Mutating a nanobody against a Bacillus ImmA/IrrE metallo-endopeptidase

The target is an ImmA/IrrE family metallo-endopeptidase from Bacillus.

Target sequence: MTTMNLSNEFMNKYYILKEVAKKMGYKTIITNRGVSFCGHLTKEITVSVRNKEANGIFEFAHELGHCKQFRKRWIKLGEDKEIIKQYYRERDKSKLRFMLDEVDAWIKGYILLKRNGIKTKGYITHAAYCVDSHFQTKPNTVKN

Starting nanobody, numbered sequentially along the chain: EVQLVESGGGLVQAGGSLRLSCVASGINVRYHPLAWYRQPPGNERDWVATIYAGGTYYADSVKGRFTVSRDNAKNTLYLQMNSLEPEDTATYYCWDPRLNIWGQGTLVTVSS

This is the structural model for those sequences.
Amino acid sequence: MTTMNLSNEFMNKYYILKEVAKKMGYKTIITNRGVSFCGHLTKEITVSVRNKEANGIFEFAHELGHCKQFRKRWIKLGEDKEIIKQYYRERDKSKLRFMLDEVDAWIKGYILLKRNGIKTKGYITHAAYCVDSHFQTKPNTVKN
Amino acid sequence: EVQLVESGGGLVQAGGSLRLSCVASGINVRYHPLAWYRQPPGNERDWVATIYAGGTYYADSVKGRFTVSRDNAKNTLYLQMNSLEPEDTATYYCWDPRLNIWGQGTLVTVSS
């Protein structure tokens, strides 16, 4: 439990998704620092609430989408840090490959939210913003 | 092999400026969340700044003084540090949280 003041609505949704993460072997933390991401070697998902609580939930679902992508690889190939490094090396060679993997993770996140009865209003808008932000010519500044 | 290599540390007077670099290999800095951390002597590593996609994020202690940026063509992450204070003295590390890979660090000493 963090020291941040988070709404009951956020915490309810967070705990639903936390159980999904746990079933895939991932621990989760909430932060108001930095960005949402998934560490596949550490098996930890960081959920950032620095902007909006709703965006934190959407980003959490997105990272769970990535966890599903990696779960398929691990079932097929076994868990190994070199397999994870190889995935990123190959993905990073292609703007198209990166974009497709990101869109797929957002799609998997959407399906996950719907299956768990979590509202998706604003999800597609946020997902589109996030995908587009990777291709801007210079970074925008976002306050913590 | 995936590596992050920091450089640009050194001795600087209080009020001065310094720019740190972190050259990445085996990943494309455009597509990874990357962070700067620092470890003051005798203390734990502490978050400084993160860059990902179109956003930059800063610890309260460095806001307005430090700027994180990247050069995608050089596959390099930067930390521009201005208005340095003795409390900024630390070893500075870059980190890829998805791969949990740290650089070797570069020492910054800020003298009074």

All structures and outcomes here are computed rather than measured, with each effect judged by comparing predicted interfaces.

Trial 1 makes A59S and R98W in the starting design, and the modelled interaction gets weaker. Binder position 59 has no consistent contact either way. In CDR3, Arg98 rests against target Tyr88, close to the like charge of target Arg91. Tryptophan removes that repulsion and touches both, but binder Tyr31 loses its backbone hydrogen bond to target Arg91, and binder Arg30 its bond to target His134. The bulky ring may unsettle CDR1. The start remains the incumbent.

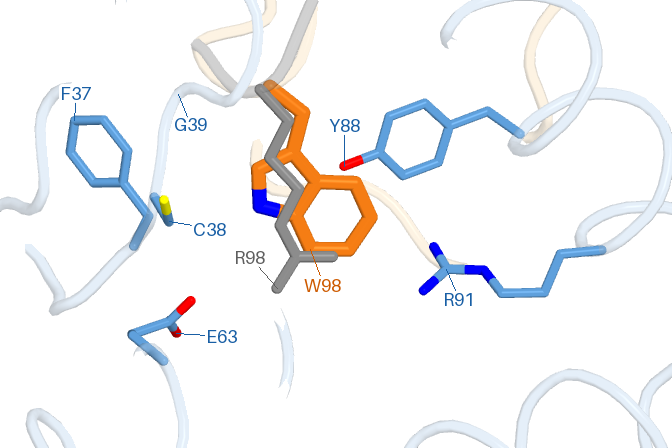
R98W near target Tyr88 and Arg91, with the old side chain gray, the new one orange and target residues blue. Only one of the repeated predictions is pictured each time, with dashes for its possible hydrogen bonds; the text counts only contacts that most of the models share.

Trial 2 pairs T50V with I101K, and the modelled interaction becomes much weaker. Binder Thr50 sits against target Val35, while binder Ile101 grazes target Lys85. The variant cannot be placed reliably, so repulsion between the new lysine and target Lys85 is only a guess.

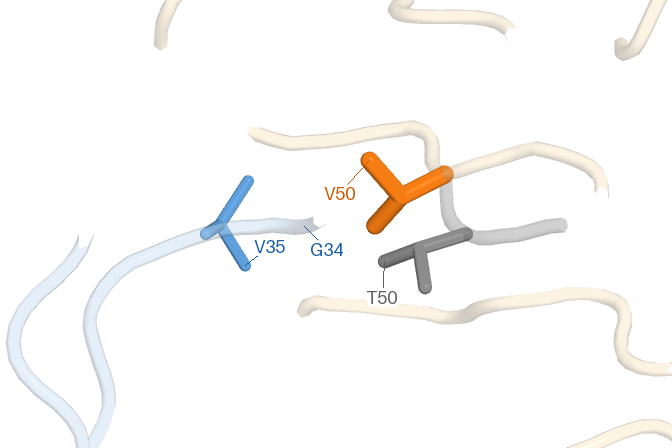
T50V beside target Gly34 and Val35.

Trial 3, with G54I, T56Q and Y57L, greatly weakens the modelled interaction. In the incumbent's CDR2, Gly54 and Thr56 form backbone hydrogen bonds along target Ser133, Asn140 and Val142. Binder Tyr57 covers target Gly34 and Val35 and hydrogen bonds to target Arg50. Losing that broad ring may be costly, but no dependable pose emerges and the mutations cannot be separated.

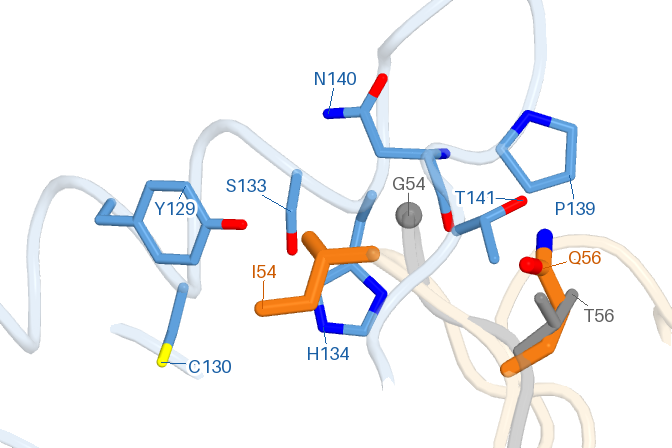
G54I and T56Q laid onto the earlier pose, near target Ser133, Pro139 and Asn140.

Trial 4 combines Y31R, Y52R and Y57H, leaving the modelled interaction far weaker. Binder Tyr31 lies against target Asp92 and Phe98, and binder Tyr52 against target Val35 and His134. The variant has no trustworthy placement. Plausibly it gives up too much aromatic surface while bringing positive charge toward target Lys95 and Arg50.

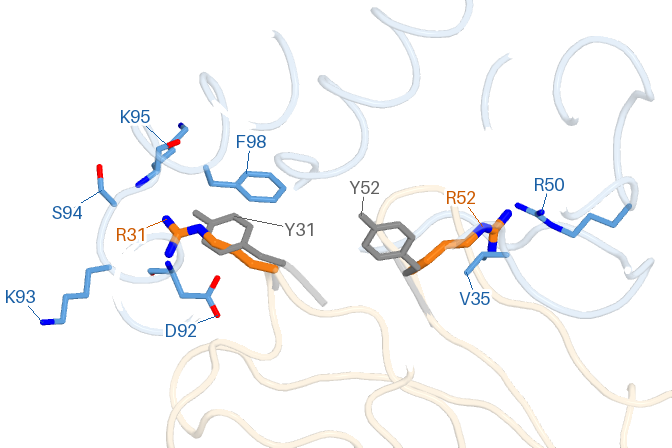
Y31R and Y52R laid onto the earlier pose, with target Val35, Arg50, Asp92, Lys95 and Phe98.

Trial 5 makes T56L and R98N, and the modelled interaction gets stronger. Binder Leu56 keeps the backbone bonds to target Asn140 and Val142, and extends its packing from target Pro139 to Asn140 and Thr141. Binder Asn98 still meets target Tyr88, removes the positive charge beside target Arg91, and hydrogen bonds to the backbone of target Cys38. Either the broader packing or the neutral amide could account for the gain. Both mutations carry forward in the new incumbent.

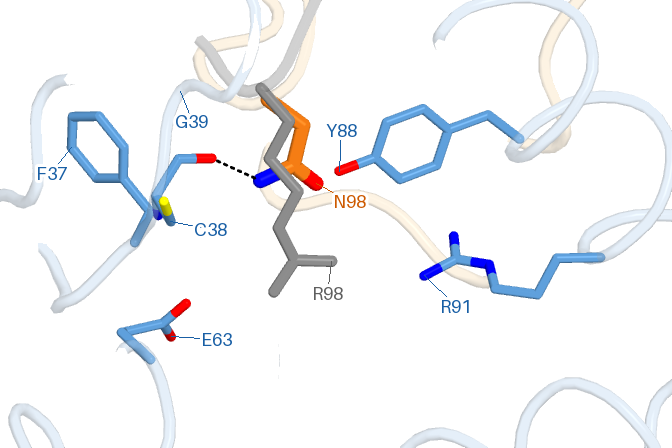
R98N with target Cys38, Tyr88 and Arg91.

Trial 6 introduces Y57P and N100R, and the modelled interaction weakens sharply. The incumbent's Tyr57 contacts target Val35, Arg50 and Val142, and its Asn100 contacts target Thr42. Proline removes the aromatic ring and constrains the backbone, while arginine adds bulk and charge. Either might explain why no convincing complex is predicted.

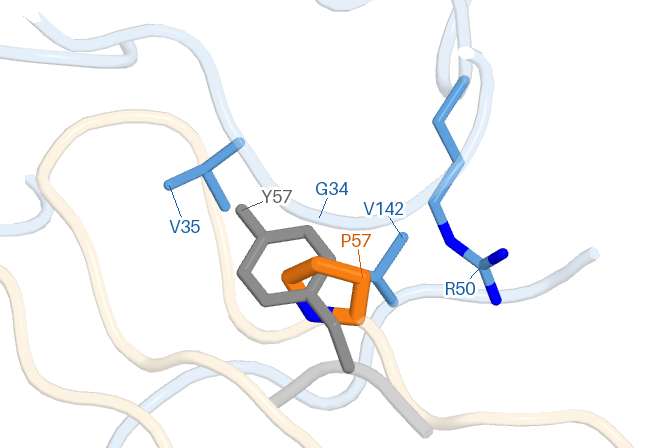
Y57P among target Val35, Arg50 and Val142.

In trial 7, G26N, Y52L and L99D make the modelled interaction much weaker. Binder Gly26 only brushes target Arg89, whereas binder Tyr52 rests on target Val35 and His134, and binder Leu99 on target Lys85 and Tyr88. The new pose is uncertain. Aspartate might look attractive near a lysine, but it probably cannot replace leucine's nonpolar contact with that helix.

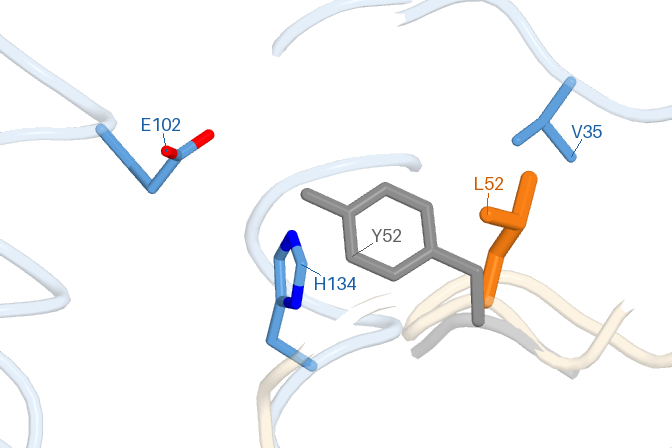
Y52L laid onto the earlier pose, near target Val35 and His134.

Trial 8 tests T50Q and G55T, and the modelled interaction is about unchanged. Binder Gln50 keeps the contact with target Val35 and adds a hydrogen bond to its backbone. Position 55 of the binder stays peripheral, now skimming target Tyr129. Meanwhile, binder Gly54 loses its backbone bonds to target Ser133 and Asn140, so gains and losses may cancel. Neither mutation is kept.

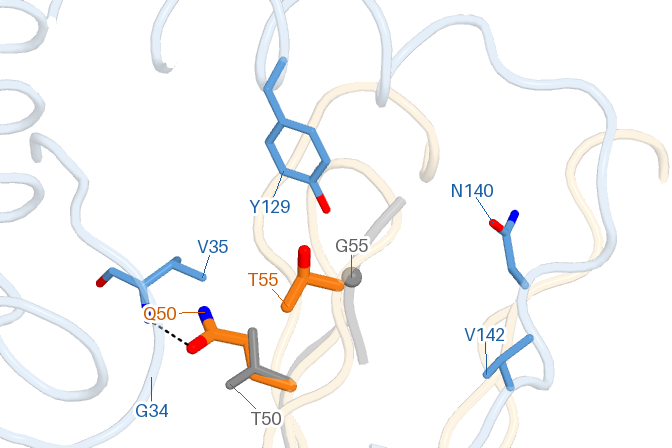
T50Q and G55T with target Val35, Tyr129 and Asn140.

Trial 9 brings G54I, Y57V and Y58K, and the modelled interaction gets far weaker. The pose shifts, with binder Ile54 settling against target Ser133 and His134. Binder Val57 holds none of the tyrosine's contacts, and binder Leu56 loses its hold on target Pro139 and Asn140. Binder Lys58 makes a glancing contact with target Arg50, a like charge. The missing ring is a reasonable suspect, though it is not isolated.

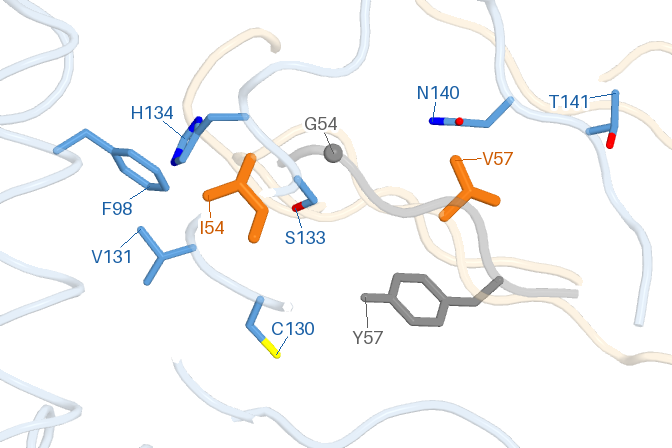
G54I and Y57V, with the old binder laid onto the new pose, near target Ser133, His134 and Asn140.

With P97L and L99E in trial 10, the modelled interaction is much weaker. The incumbent's Pro97 sits against target Phe37, and its Leu99 against target Lys85 and Tyr88. No reliable arrangement is found. Replacing proline may loosen CDR3, and glutamate puts a charge where nonpolar packing seems useful.

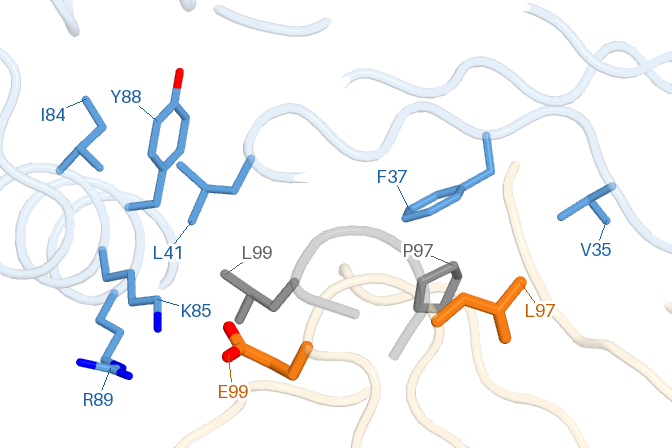
P97L and L99E near target Phe37, Lys85 and Tyr88.

Trial 11 makes G26N, R30S and Y57W, and the modelled interaction holds roughly level. Binder Asn26 now rests against target Arg89, and Ser30 removes a binder charge near target Lys95. Binder Trp57 covers target Gly34, Val35 and Arg50, much as tyrosine does, suggesting that a large aromatic face is what matters here. The incumbent stays.

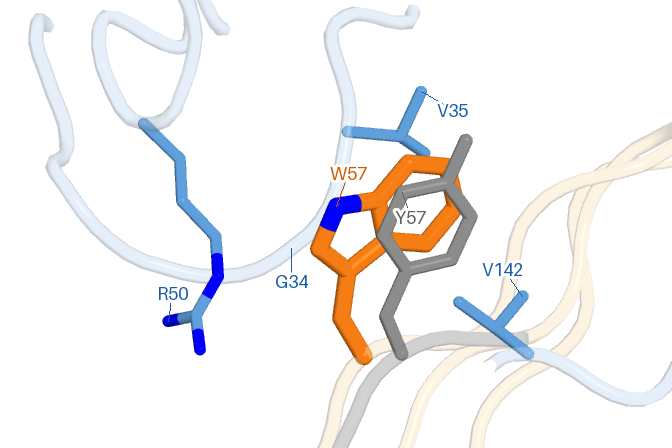
Y57W with target Gly34, Val35 and Arg50.

Trial 12 combines Y31Q, Y58E and N98S, and the modelled interaction weakens greatly. Binder Gln31 retains the tyrosine's partners, and binder Glu58 and Asp60 gain a backbone hydrogen bond and a salt bridge, respectively, with target Arg50. Against that, binder Ser98 lacks the bond to target Cys38, and binder Leu56 loses packing with target Asn140 and Thr141. These mixed changes do not explain so large a drop.

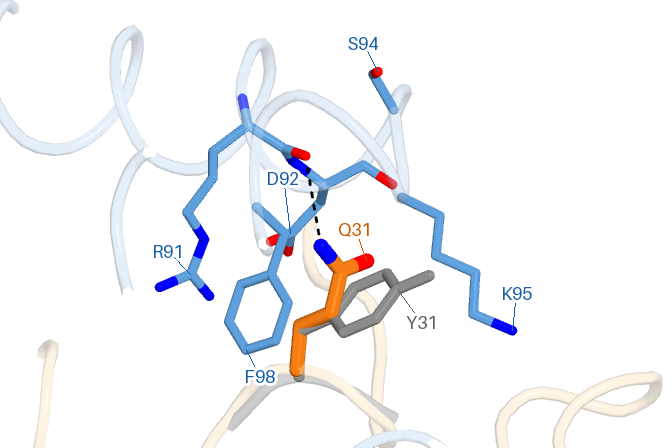
Y31Q beside target Arg91, Asp92 and Phe98.

Trial 13, with R30H, G55K and N98I, leaves the modelled interaction about the same. Binder His30 hydrogen bonds to the backbone of target His134, and binder Lys55 reaches target Tyr129 and Val142. Binder Ile98 stays against target Tyr88, but its side chain cannot bond to target Cys38. The trade appears even, and none of these mutations carries forward.

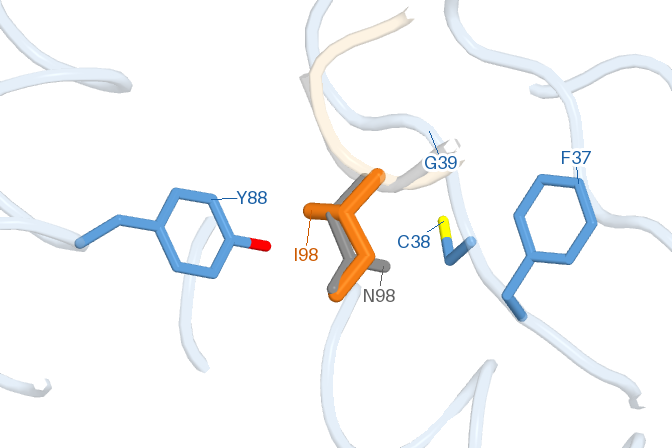
N98I near target Cys38 and Tyr88.

In trial 14, Y31D and G54N give a far weaker modelled interaction. There is no credible pose to inspect. Aspartate removes the binder's ring from target Phe98 and would put a negative charge beside target Asp92. The asparagine might also disturb the backbone bonds that binder Gly54 makes to target Ser133 and Asn140.

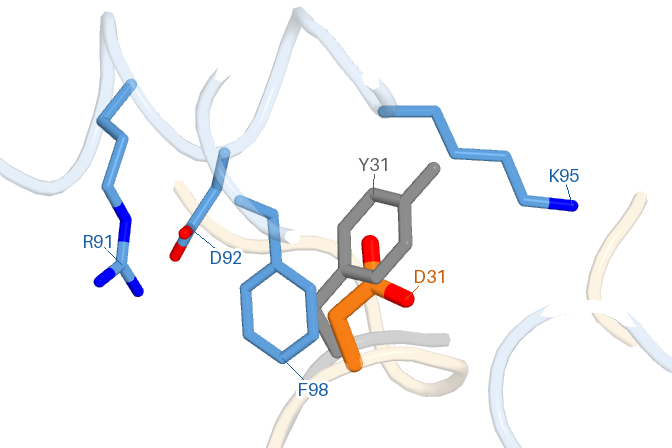
Y31D with target Arg91, Asp92 and Phe98.

Trial 15 pairs I27N with Y57E, and the modelled interaction becomes much weaker. Binder Ile27 hardly reaches target Asp92, though it may support CDR1 internally. Glutamate could in principle pair with target Arg50, but it lacks the flat surface that binder Tyr57 offers target Val35 and Val142. With the placement uncertain, both explanations remain inferences.

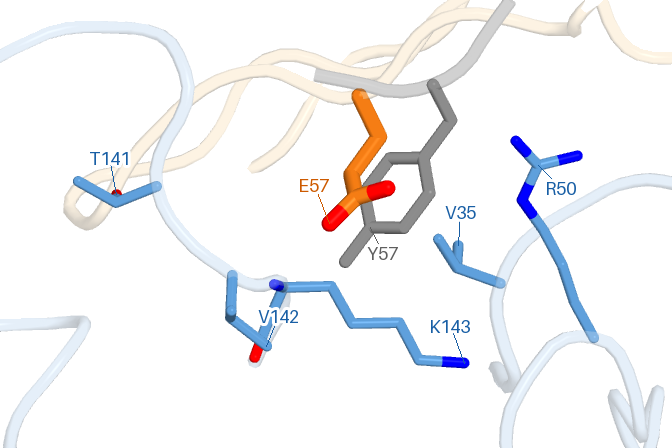
Y57E near target Val35, Arg50 and Val142.

Trial 16 makes G54I, G55S and N100D, and the modelled interaction gets stronger. Binder Ile54 exchanges glycine's backbone bonds for packing against target Ser133, Gln136, Thr137 and Val142. Binder Ser55 has no consistent contact, and binder Asp100 keeps the contact with target Thr42. Binder Leu56 lets go of target Pro139 and Asn140, while binder Arg30 gains contacts with target His134, Phe135 and Asn144, suggesting that the target's tail settles differently. G54I also appears in trials 3 and 9, where binder Tyr57 is replaced, so its value may depend on its neighbors. No single mutation can take the credit, and all three are kept.

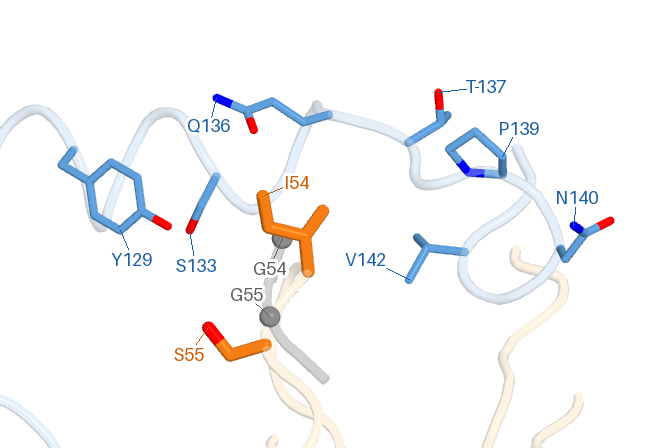
G54I and G55S with target Ser133, Gln136, Thr137 and Val142.

The best design overall is the trial 16 variant, carrying G54I, G55S, T56L, R98N and N100D. Its modelled interaction is much stronger than the starting design's, and its interface is predicted with confidence.

Final sequence: EVQLVESGGGLVQAGGSLRLSCVASGINVRYHPLAWYRQPPGNERDWVATIYAISLYYADSVKGRFTVSRDNAKNTLYLQMNSLEPEDTATYYCWDPNLDIWGQGTLVTVSS

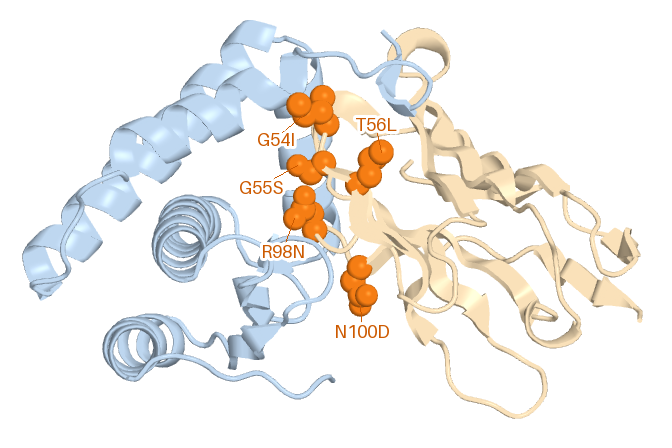
The whole final complex, with the target pale blue, the binder pale orange and side chains that differ from the start as orange spheres.

The predictions favor a binder that keeps its aromatic contacts: Tyr31 against target Asp92 and Phe98, Tyr52 against target Val35 and His134, and tyrosine or perhaps tryptophan at 57 against target Val35 and Arg50. In CDR3, they favor Pro97 on target Phe37, nonpolar Leu99 along target Ile84, Lys85 and Tyr88, and a modest neutral residue at 98, with asparagine able to bond to target Cys38.

Aliphatic side chains at binder positions 54 and 56 suit the target's tail when Tyr57 is present. In the final model, the framework's Arg70 and Asn72 also form backbone bonds along target Thr141 and Lys143. Binder Asn28 and His32 bond to target Asp92, and binder Asp46 pairs with target Arg33, although no trial tests these positions.

The predictions disfavor losing the large rings at binder positions 31, 52 and 57, placing an acid at 99, or putting arginine or tryptophan at 98. Positions 30 and 55 look more tolerant. Since every trial changes several residues, these preferences are inferred from combinations.